# Fitting an antibody to a bacterial acylphosphatase

Near the end of a helix in bacterial acylphosphatase sits a histidine, a residue that offers a binder both a flat ring to lean on and nitrogens for hydrogen bonding. Here we rank variants of an antibody Fv that covers this histidine, its helix, and the loop and strand that follow. Every structure and binding effect below is computed, and none is measured.

Target sequence: MAVKSYKAVIKGIVQGVNFRNFTKLEADRIGIKGYVRNTADGHVEAFLEGEEDLIREIVSIVHTGPLHSTVNEVKLYEQKNLSNFKDFKVIR

Starting antibody: VH: EVTLKESGPALVKPTQTLTLTCTFSGFSLSTSRVGAGWIRQPPGKALEWLANIFEYDNKVYNPSLKNRLTISKDTSKNQVVLTMTNMDPVDTATYYCARVDGAAFAVWGQGTMVTVSS VL: DIQMTQSPSSLSASVGDRVTITCLASEDVYFFLAWYQQKPGKAPKLLIYAADRLQSGVPSRFSGSGSGTDYTLTISSLQPEDFATYYCQQVNYIPTTFGGGTKVEIK

The two are predicted to dock like this:
């Protein structure tokens, strides 16, 4: 499978519910690189880089979300170029 | 083999609260993290999603019904429970429970018909 | 809410025919699209998940394709047991929503 890069915008009750740490834990387990951050408009943004099957897996997991979260939608934007992230980070 | 079975009353009067139970067989909810959902189908009509409870016990509800629905797990009984308040004749439907695998409903119960009438 | 428009609403076909059912979403659902088969008096059965992934135990004559808002279920050679109603479902947005169904009948 080819390595792909996606931006995900995750909307719902997703800030203040440990969502970023949940995403990092799952990304590290699966082997996805990139980062996750809160946005000023109340969403979570994640950059996800890895094999496409693994990206589909992490995106499916984020639909579930951690305790106290509600994920109302996820928007995906495939990136033309790889960023070649070395790890997965929570950015504040 | 994993199977699911819905149980609950076949007849409910308007304004009453409906409680439906989904019993899992073939594995234990206490040792396995799985998600479950409820879907209904009025006679001759399309499917309507009601609620999910996911493997980390977070819950989502259909916004059009959110104030009427409660979903929970009872792992000691190997069950997922749906409660729906203030039943009305338009709620007459077959109610299904299903296992959520990722984003899809991978295994469905047989369904239970619930009729709401005076 | 995301509307899922299936077409056709019904079709008649013969055993051996290639059958194509389409599902149009009101917004991009990405690859979070499932297909189900339902026979009268029975629960739905998952056929396709993630738009194009075949569920375990489902015959390879079933396939899914599409992207964005346009998705297709194809049965490459219709069998007697395939006469049923088929539903698509988007699972990217809350509420998750189903199409109106496509009834496949024997000709």
């Amino acid at each position: 499978m080819a390595v792909k890069s996606y931006k995900a915008v995750i909307k719902g009750i997703v800030q203040g519910v440990n969502f970023r740490n949940f995403t990092k834990l799952e990304a590290d387990r699966i082997g996805i690189k990139g980062y996750v951050r809160n946005t000023a408009d109340g969403h979570v943004e994640a950059f996800l880089e890895g094999e496409e099957d693994l990206i589909r897996e992490i995106v499916s997991i984020v639909h579930t979300g951690p305790l106290h979260s509600t994920v109302n939608e996820v928007k995906l934007y495939e990136q033309k170029n790889l960023s070649n992230f070395k790890d997965f980070k929570v950015i504040r | 083999e994993v199977t699911l079975k819905e149980s609950g009353p076949a007849l409910v009067k308007p304004t009453q609260t409906l409680t439906l139970t989904c019993t899992f067989s073939g594995f234990s909810l206490s040792t396995s993290r799985v998600g479950a959902g409820w879907i209904r189908q009025p006679p001759g009509k399309a499917l309507e999603w009601l609620a999910n409870i996911f493997e980390y016990d977070n819950k989502v509800y259909n916004p059009s019904l959110k104030n009427r629905l409660t979903i929970s797990k009872d792992t000691s009984k190997n069950q997922v429970v749906l409660t729906m308040t203030n039943m009305d004749p338009v709620d007459t439907a077959t109610y299904y429970c299903a296992r959520v695998d990722g984003a899809a409903f991978a295994v469905w119960g047989q369904g239970t018909m619930v009729t709401v009438s005076s | 809410d995301i509307q899922m428009t299936q077409s056709p609403s019904s079709l008649s076909a013969s055993v051996g025919d290639r059958v194509t059912i389409t599902c149009l979403a009101s917004e991009d659902v990405y690859f979070f699209l499932a297909w189900y088969q339902q026979k009268p008096g029975k629960a739905p059965k998952l056929l396709i998940y993630a738009a194009d992934r075949l569920q375990s135990g489902v015959p390879s004559r079933f396939s899914g394709s599409g992207s964005g808002t346009d998705y297709t279920l194809t049965i490459s050679s219709l069998q007697p047991e395939d006469f049923a109603t088929y539903y698509c479902q988007q699972v990217n947005y809350i509420p998750t929503t189903f199409g109106g169904g496509t009834k496949v009948e024997i000709k």

HC and LC mark the antibody's heavy and light chains, and numbering is sequential along each chain shown. In the starting model, the LC loops span the target's helix and strand, with LC N92 hydrogen bonding to the histidine, H63. The second HC loop meets the end of the helix. Each variant is made from, and compared with, the incumbent, the best design so far.

## LC F31D+V91N

Does the antibody attach better after LC F31D+V91N? No, it is predicted to attach far less well.

LC F31, in CDR-L1, rests against target R56 and L76, while LC V91 grazes target H63. Making both polar probably sacrifices packing, but the variant has no reliable bound model to inspect.

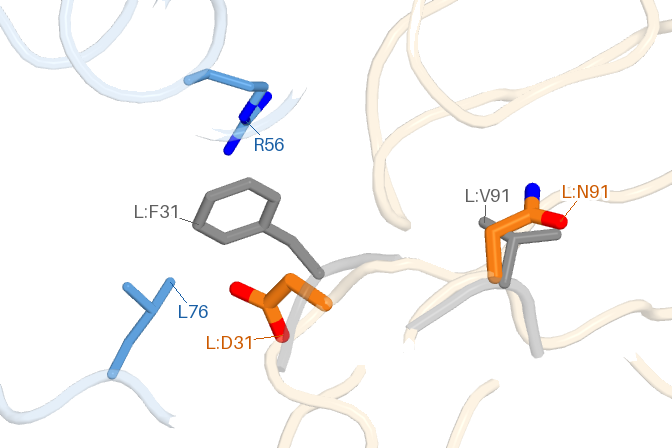
LC F31D+V91N beside target R56 and L76, with old side chains gray, new ones orange and target residues blue. Here and below, any dashes link polar atoms that lie close in one sampled model; the text follows the consensus of the predictions, so the two can differ.

## LC Y93W+I94F

What effect does LC Y93W+I94F have on binding? A very unfavourable one, by prediction.

In CDR-L3, LC Y93 lies against target E73, and LC I94 meets target N72 through packing and a backbone hydrogen bond. Larger side chains may disturb this close fit to the strand, though their placement is uncertain.

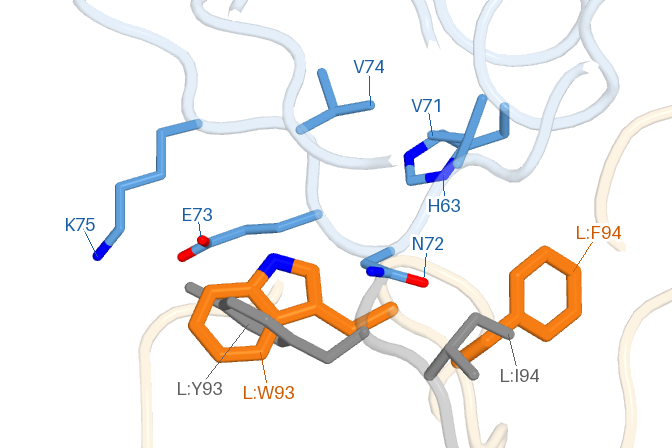
LC Y93W+I94F with target H63 and V71 through K75.

## HC F54N+N58T

Is HC F54N+N58T tolerated without loss of affinity? No, predicted affinity falls steeply.

In CDR-H2, HC F54 covers target T64, and HC N58 hydrogen bonds to the backbone of target T64 and G65. Removing the ring and shortening the polar side chain could weaken both contacts. No dependable complex emerges to distinguish these possibilities.

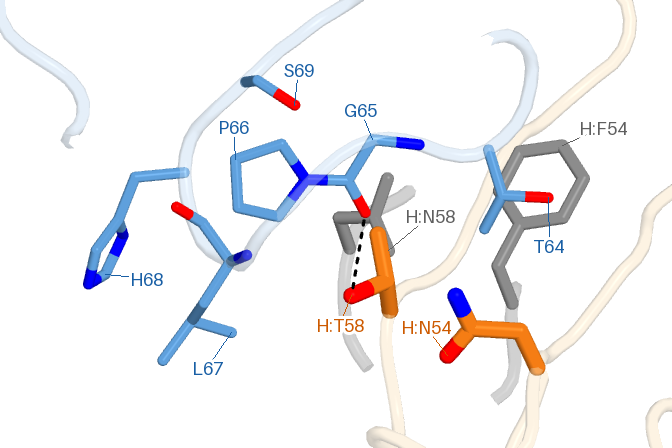
HC F54N+N58T with target T64 through S69.

## LC F31R+Y93F

Could LC F31R+Y93F give a tighter hold? No, the modelled hold is far looser.

Arginine replaces a ring that lay against target R56, so charge repulsion is plausible. However, LC Y93 also loses its hydroxyl near target E73, and the binding geometry is unresolved, so neither mutation can take the blame alone.

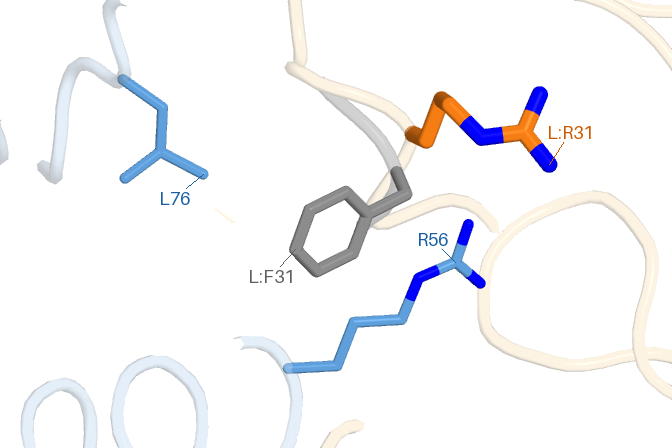
LC F31R, overlaid on the earlier pose, with target R56 and L76.

## HC N58D + LC Y93R

Does HC N58D + LC Y93R gain or lose affinity? It is predicted to lose a great deal.

Arginine near target E73 looks attractive on paper. Aspartate, however, cannot donate hydrogen bonds as HC N58 can, which may spoil the contact with the target backbone. The variant cannot be placed well enough to check either idea.

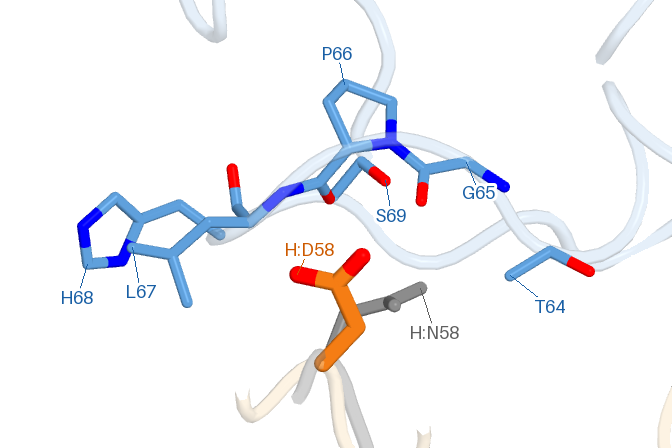
HC N58D, overlaid on the earlier pose, with target T64 through S69.

## LC R53H

Does LC R53H make the antibody attach better? No, computed attachment is far weaker.

LC R53, in CDR-L2, forms a salt bridge with target D53 and lies against target R56 despite their like charges. Histidine's contacts are uncertain, but being shorter and mostly neutral, it probably cannot maintain the bridge.

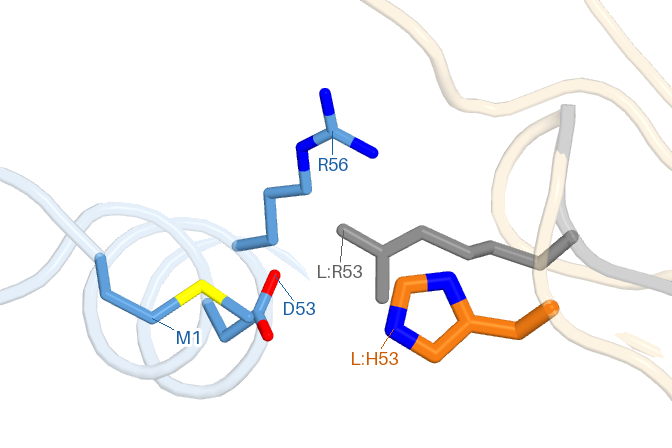
LC R53H with target M1, D53 and R56.

## LC F31H+Y93W

How does LC F31H+Y93W affect binding? Predicted binding suffers badly.

Both positions stay aromatic, yet no convincing complex forms. Histidine may be too polar for the patch at target R56 and L76, or tryptophan too bulky beside target E73.

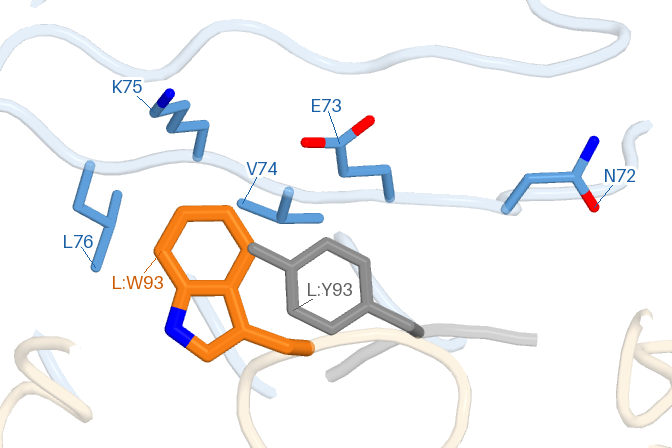
LC Y93W with target N72 through L76.

## LC R53S

Can the antibody take LC R53S without losing affinity? No, the expected loss is large.

Serine removes the like charge beside target R56 but also gives up the salt bridge to target D53. Its placement is unresolved, but two separate substitutions now suggest that the bridge outweighs the repulsion.

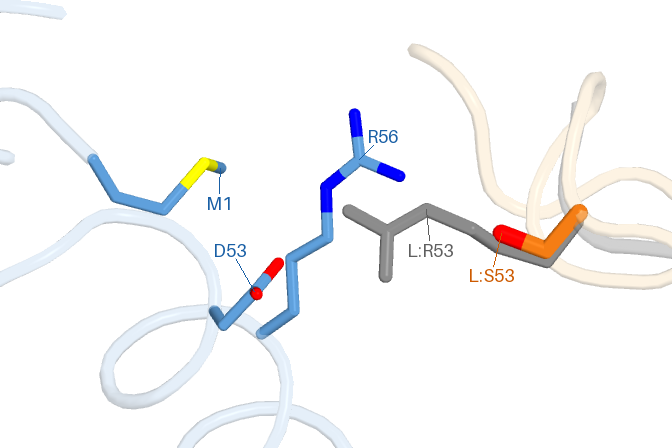
LC R53S, overlaid on the earlier pose, with target M1, D53 and R56.

## HC K59T + LC F32K

Might HC K59T + LC F32K tighten the hold? No, it is predicted to loosen greatly.

HC K59 only brushes target T70, whereas LC F32 sits against target V59, S60 and H63. Trading that ring for a charge is the likelier cause, though the mutations are not separated and their new contacts are unknown.

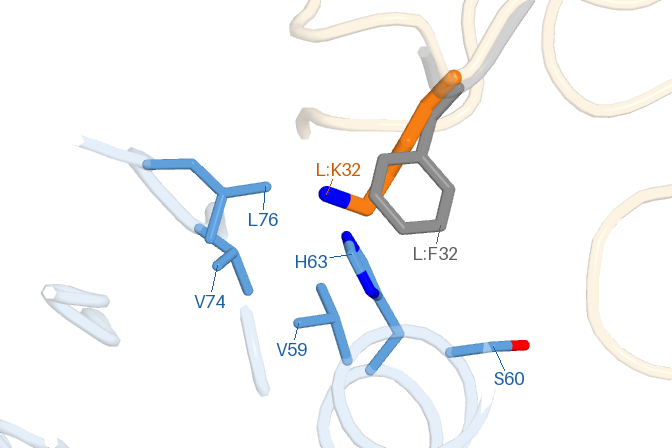
LC F32K, overlaid on the earlier pose, with target V59, S60, H63, V74 and L76.

## HC E55Y

Does HC E55Y lose or gain affinity against the incumbent? It gains predicted affinity and becomes the new incumbent.

Neither side chain at this CDR-H2 position keeps a steady contact with the target, so the contacts do not explain the gain. Elsewhere, LC R53 stops packing against target R56, suggesting that this part of its role is dispensable.

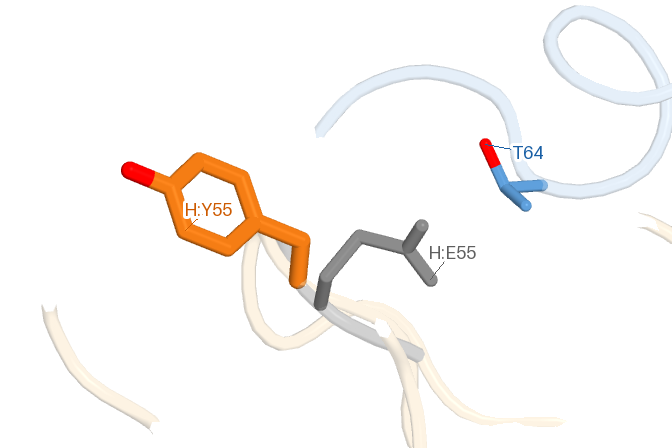
HC E55Y with target T64.

## HC G102A + LC N92D

Is attachment better after HC G102A + LC N92D? No, it is modelled as far worse.

HC G102 skims target S60, while LC N92 hydrogen bonds to target H63 and the backbone of V74. Losing the amide's donor group could break that network. With no trustworthy complex, a cost from alanine's added methyl remains possible too.

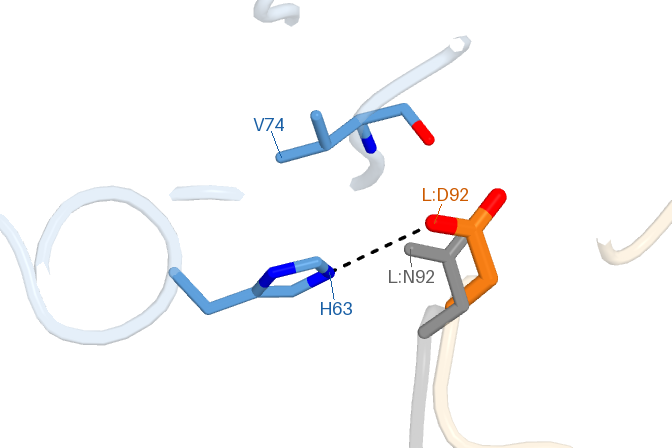
LC N92D with target H63 and V74.

## HC D101F

What does HC D101F do to binding? The predicted effect is unfavourable.

This CDR-H3 position makes no lasting target contact as either aspartate or phenylalanine. The ring might alter the loop's shape, but the contacts offer no explanation.

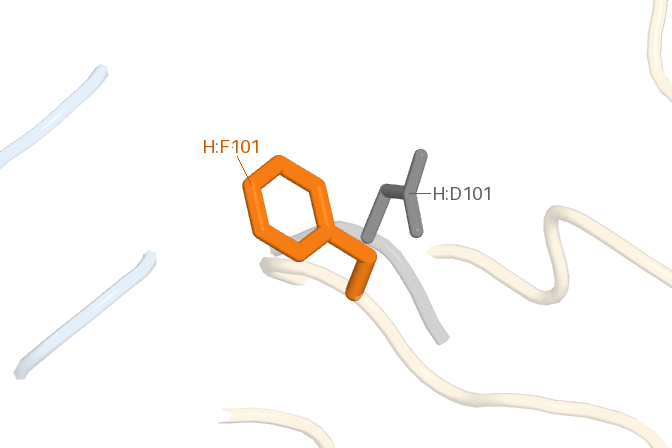
HC D101F, with no target residue close enough to draw.

## HC G102R

Is HC G102R tolerated? Yes, with predicted affinity about unchanged, so the incumbent stays.

Like glycine, arginine makes only glancing contact with target S60. There seems to be room for a long side chain here, but little for it to grip.

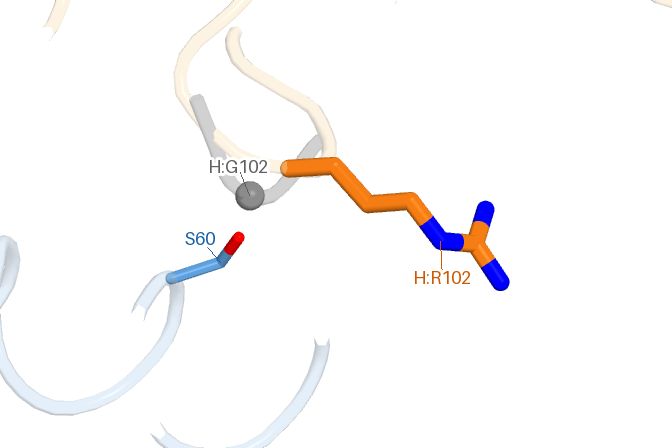
HC G102R with target S60.

## HC Y56V+A103L

Could HC Y56V+A103L strengthen the hold? Yes, the predicted hold is far tighter, and both mutations join HC E55Y in the incumbent.

HC Y56 leaned on target F22, whereas the smaller valine lightly touches target G65 and L67. Nearby, HC N58 gains packing against target L67 and trades a hydrogen bond to the backbone of target G65 for one to S69. In CDR-H3, HC A103 hardly reached target S60, but leucine settles against target H63. Better filling at the histidine and a reseated CDR-H2 may both contribute, but neither mutation is tested alone.

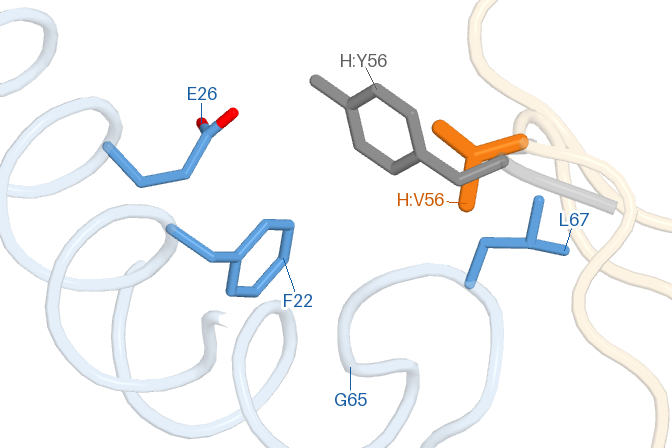
HC Y56V with target F22, E26, G65 and L67.

## HC G102R + LC Y93H

Is affinity lost or gained with HC G102R + LC Y93H? It is predicted to rise, and both mutations enter the incumbent.

In the preceding model, LC Y93 lies against target E73 and hydrogen bonds to target K75. Histidine keeps only the packing, and LC E27 comes near the like-charged target E73. HC position 102 has no steady contact before or after. None of this readily explains the gain. The earlier neutral result for HC G102R hints at a role for the histidine, but that test had a different background.

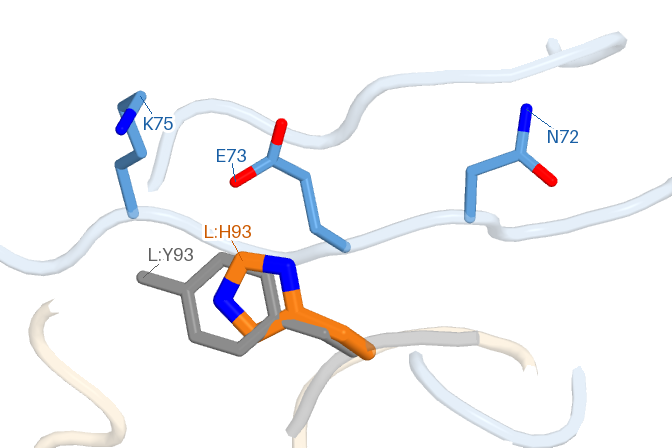
LC Y93H with target N72, E73 and K75.

## HC F54K

Does the antibody attach better with HC F54K? No, it is expected to attach less well.

Lysine replaces ring packing against target T64 with a hydrogen bond to that residue's backbone. HC N58 meanwhile loses its own bond there and its packing against target P66. These losses appear to outweigh both the new bond and an added contact between LC F31 and target V59.

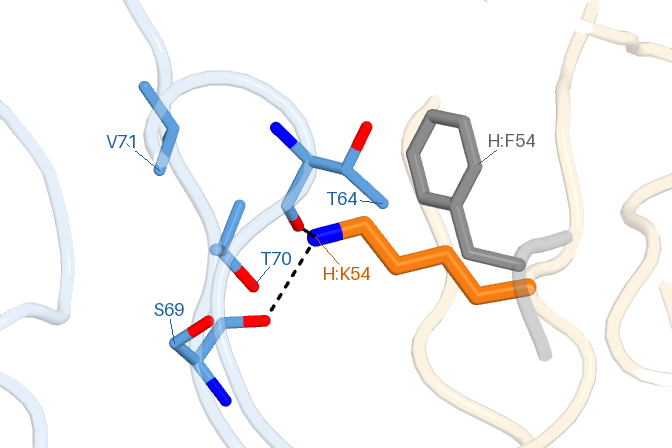
HC F54K, with the old binder overlaid on the new pose, beside target T64, S69, T70 and V71.

## LC Y30Q+F32W

How does binding respond to LC Y30Q+F32W? It is predicted to suffer heavily.

LC Y30 lies across target K75 and L76. Glutamine keeps the first contact but swaps the second for a hydrogen bond to the backbone. At LC position 32, packing shifts from target V59 and H63 to V59 and S60, and the backbone of LC N92 loses its hydrogen bond to target H63. HC N58 also switches from target S69 back to G65. A poorer fit around the histidine is a plausible cause, and either mutation could contribute.

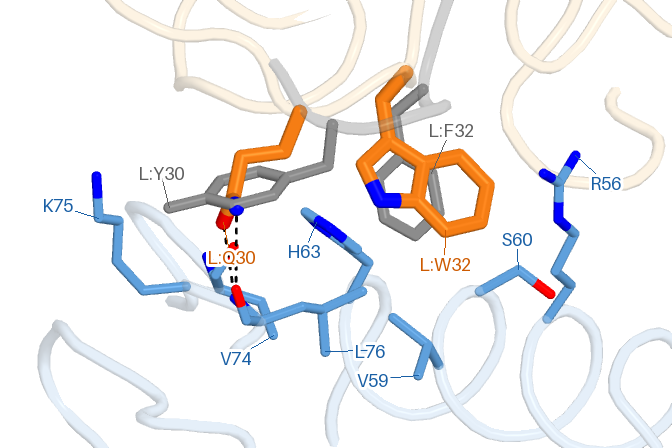
LC Y30Q+F32W with target residues including V59, S60, H63, K75 and L76.

## What this target wants from a binder

The best design carries HC E55Y+Y56V+G102R+A103L and LC Y93H, and is predicted to bind far better than the start.

Final antibody: VH: EVTLKESGPALVKPTQTLTLTCTFSGFSLSTSRVGAGWIRQPPGKALEWLANIFYVDNKVYNPSLKNRLTISKDTSKNQVVLTMTNMDPVDTATYYCARVDRLAFAVWGQGTMVTVSS VL: DIQMTQSPSSLSASVGDRVTITCLASEDVYFFLAWYQQKPGKAPKLLIYAADRLQSGVPSRFSGSGSGTDYTLTISSLQPEDFATYYCQQVNHIPTTFGGGTKVEIK

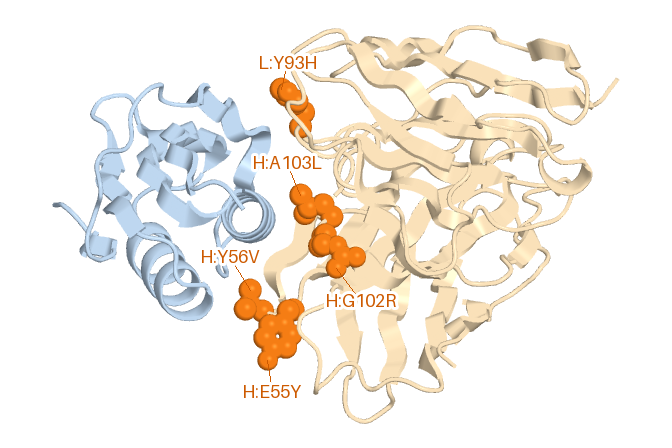
The final complex, with the target pale blue, the antibody pale orange and side chains that differ from the start as orange spheres.

The predictions favour surrounding target H63 with a phenyl ring at LC F32, an aliphatic side chain at HC L103 and a neutral amide at LC N92. Along the helix, they favour complementary charges, with LC R53 facing target D53 and LC D52 facing target R56. The rings of LC Y30 and F31 cover target L76, while LC H93 and I94 follow the strand. At the helix end and loop, the preferred set is a ring at HC F54, a compact HC V56 and an amide at HC N58 that bonds to the target backbone.

The clearest predicted costs come from replacing LC R53 with histidine or serine, and from HC F54K and HC D101F. Paired mutations also caution against polar or charged replacements for the CDR-L1 rings, aspartate in place of either amide, and larger aromatics at LC positions 32, 93 and 94.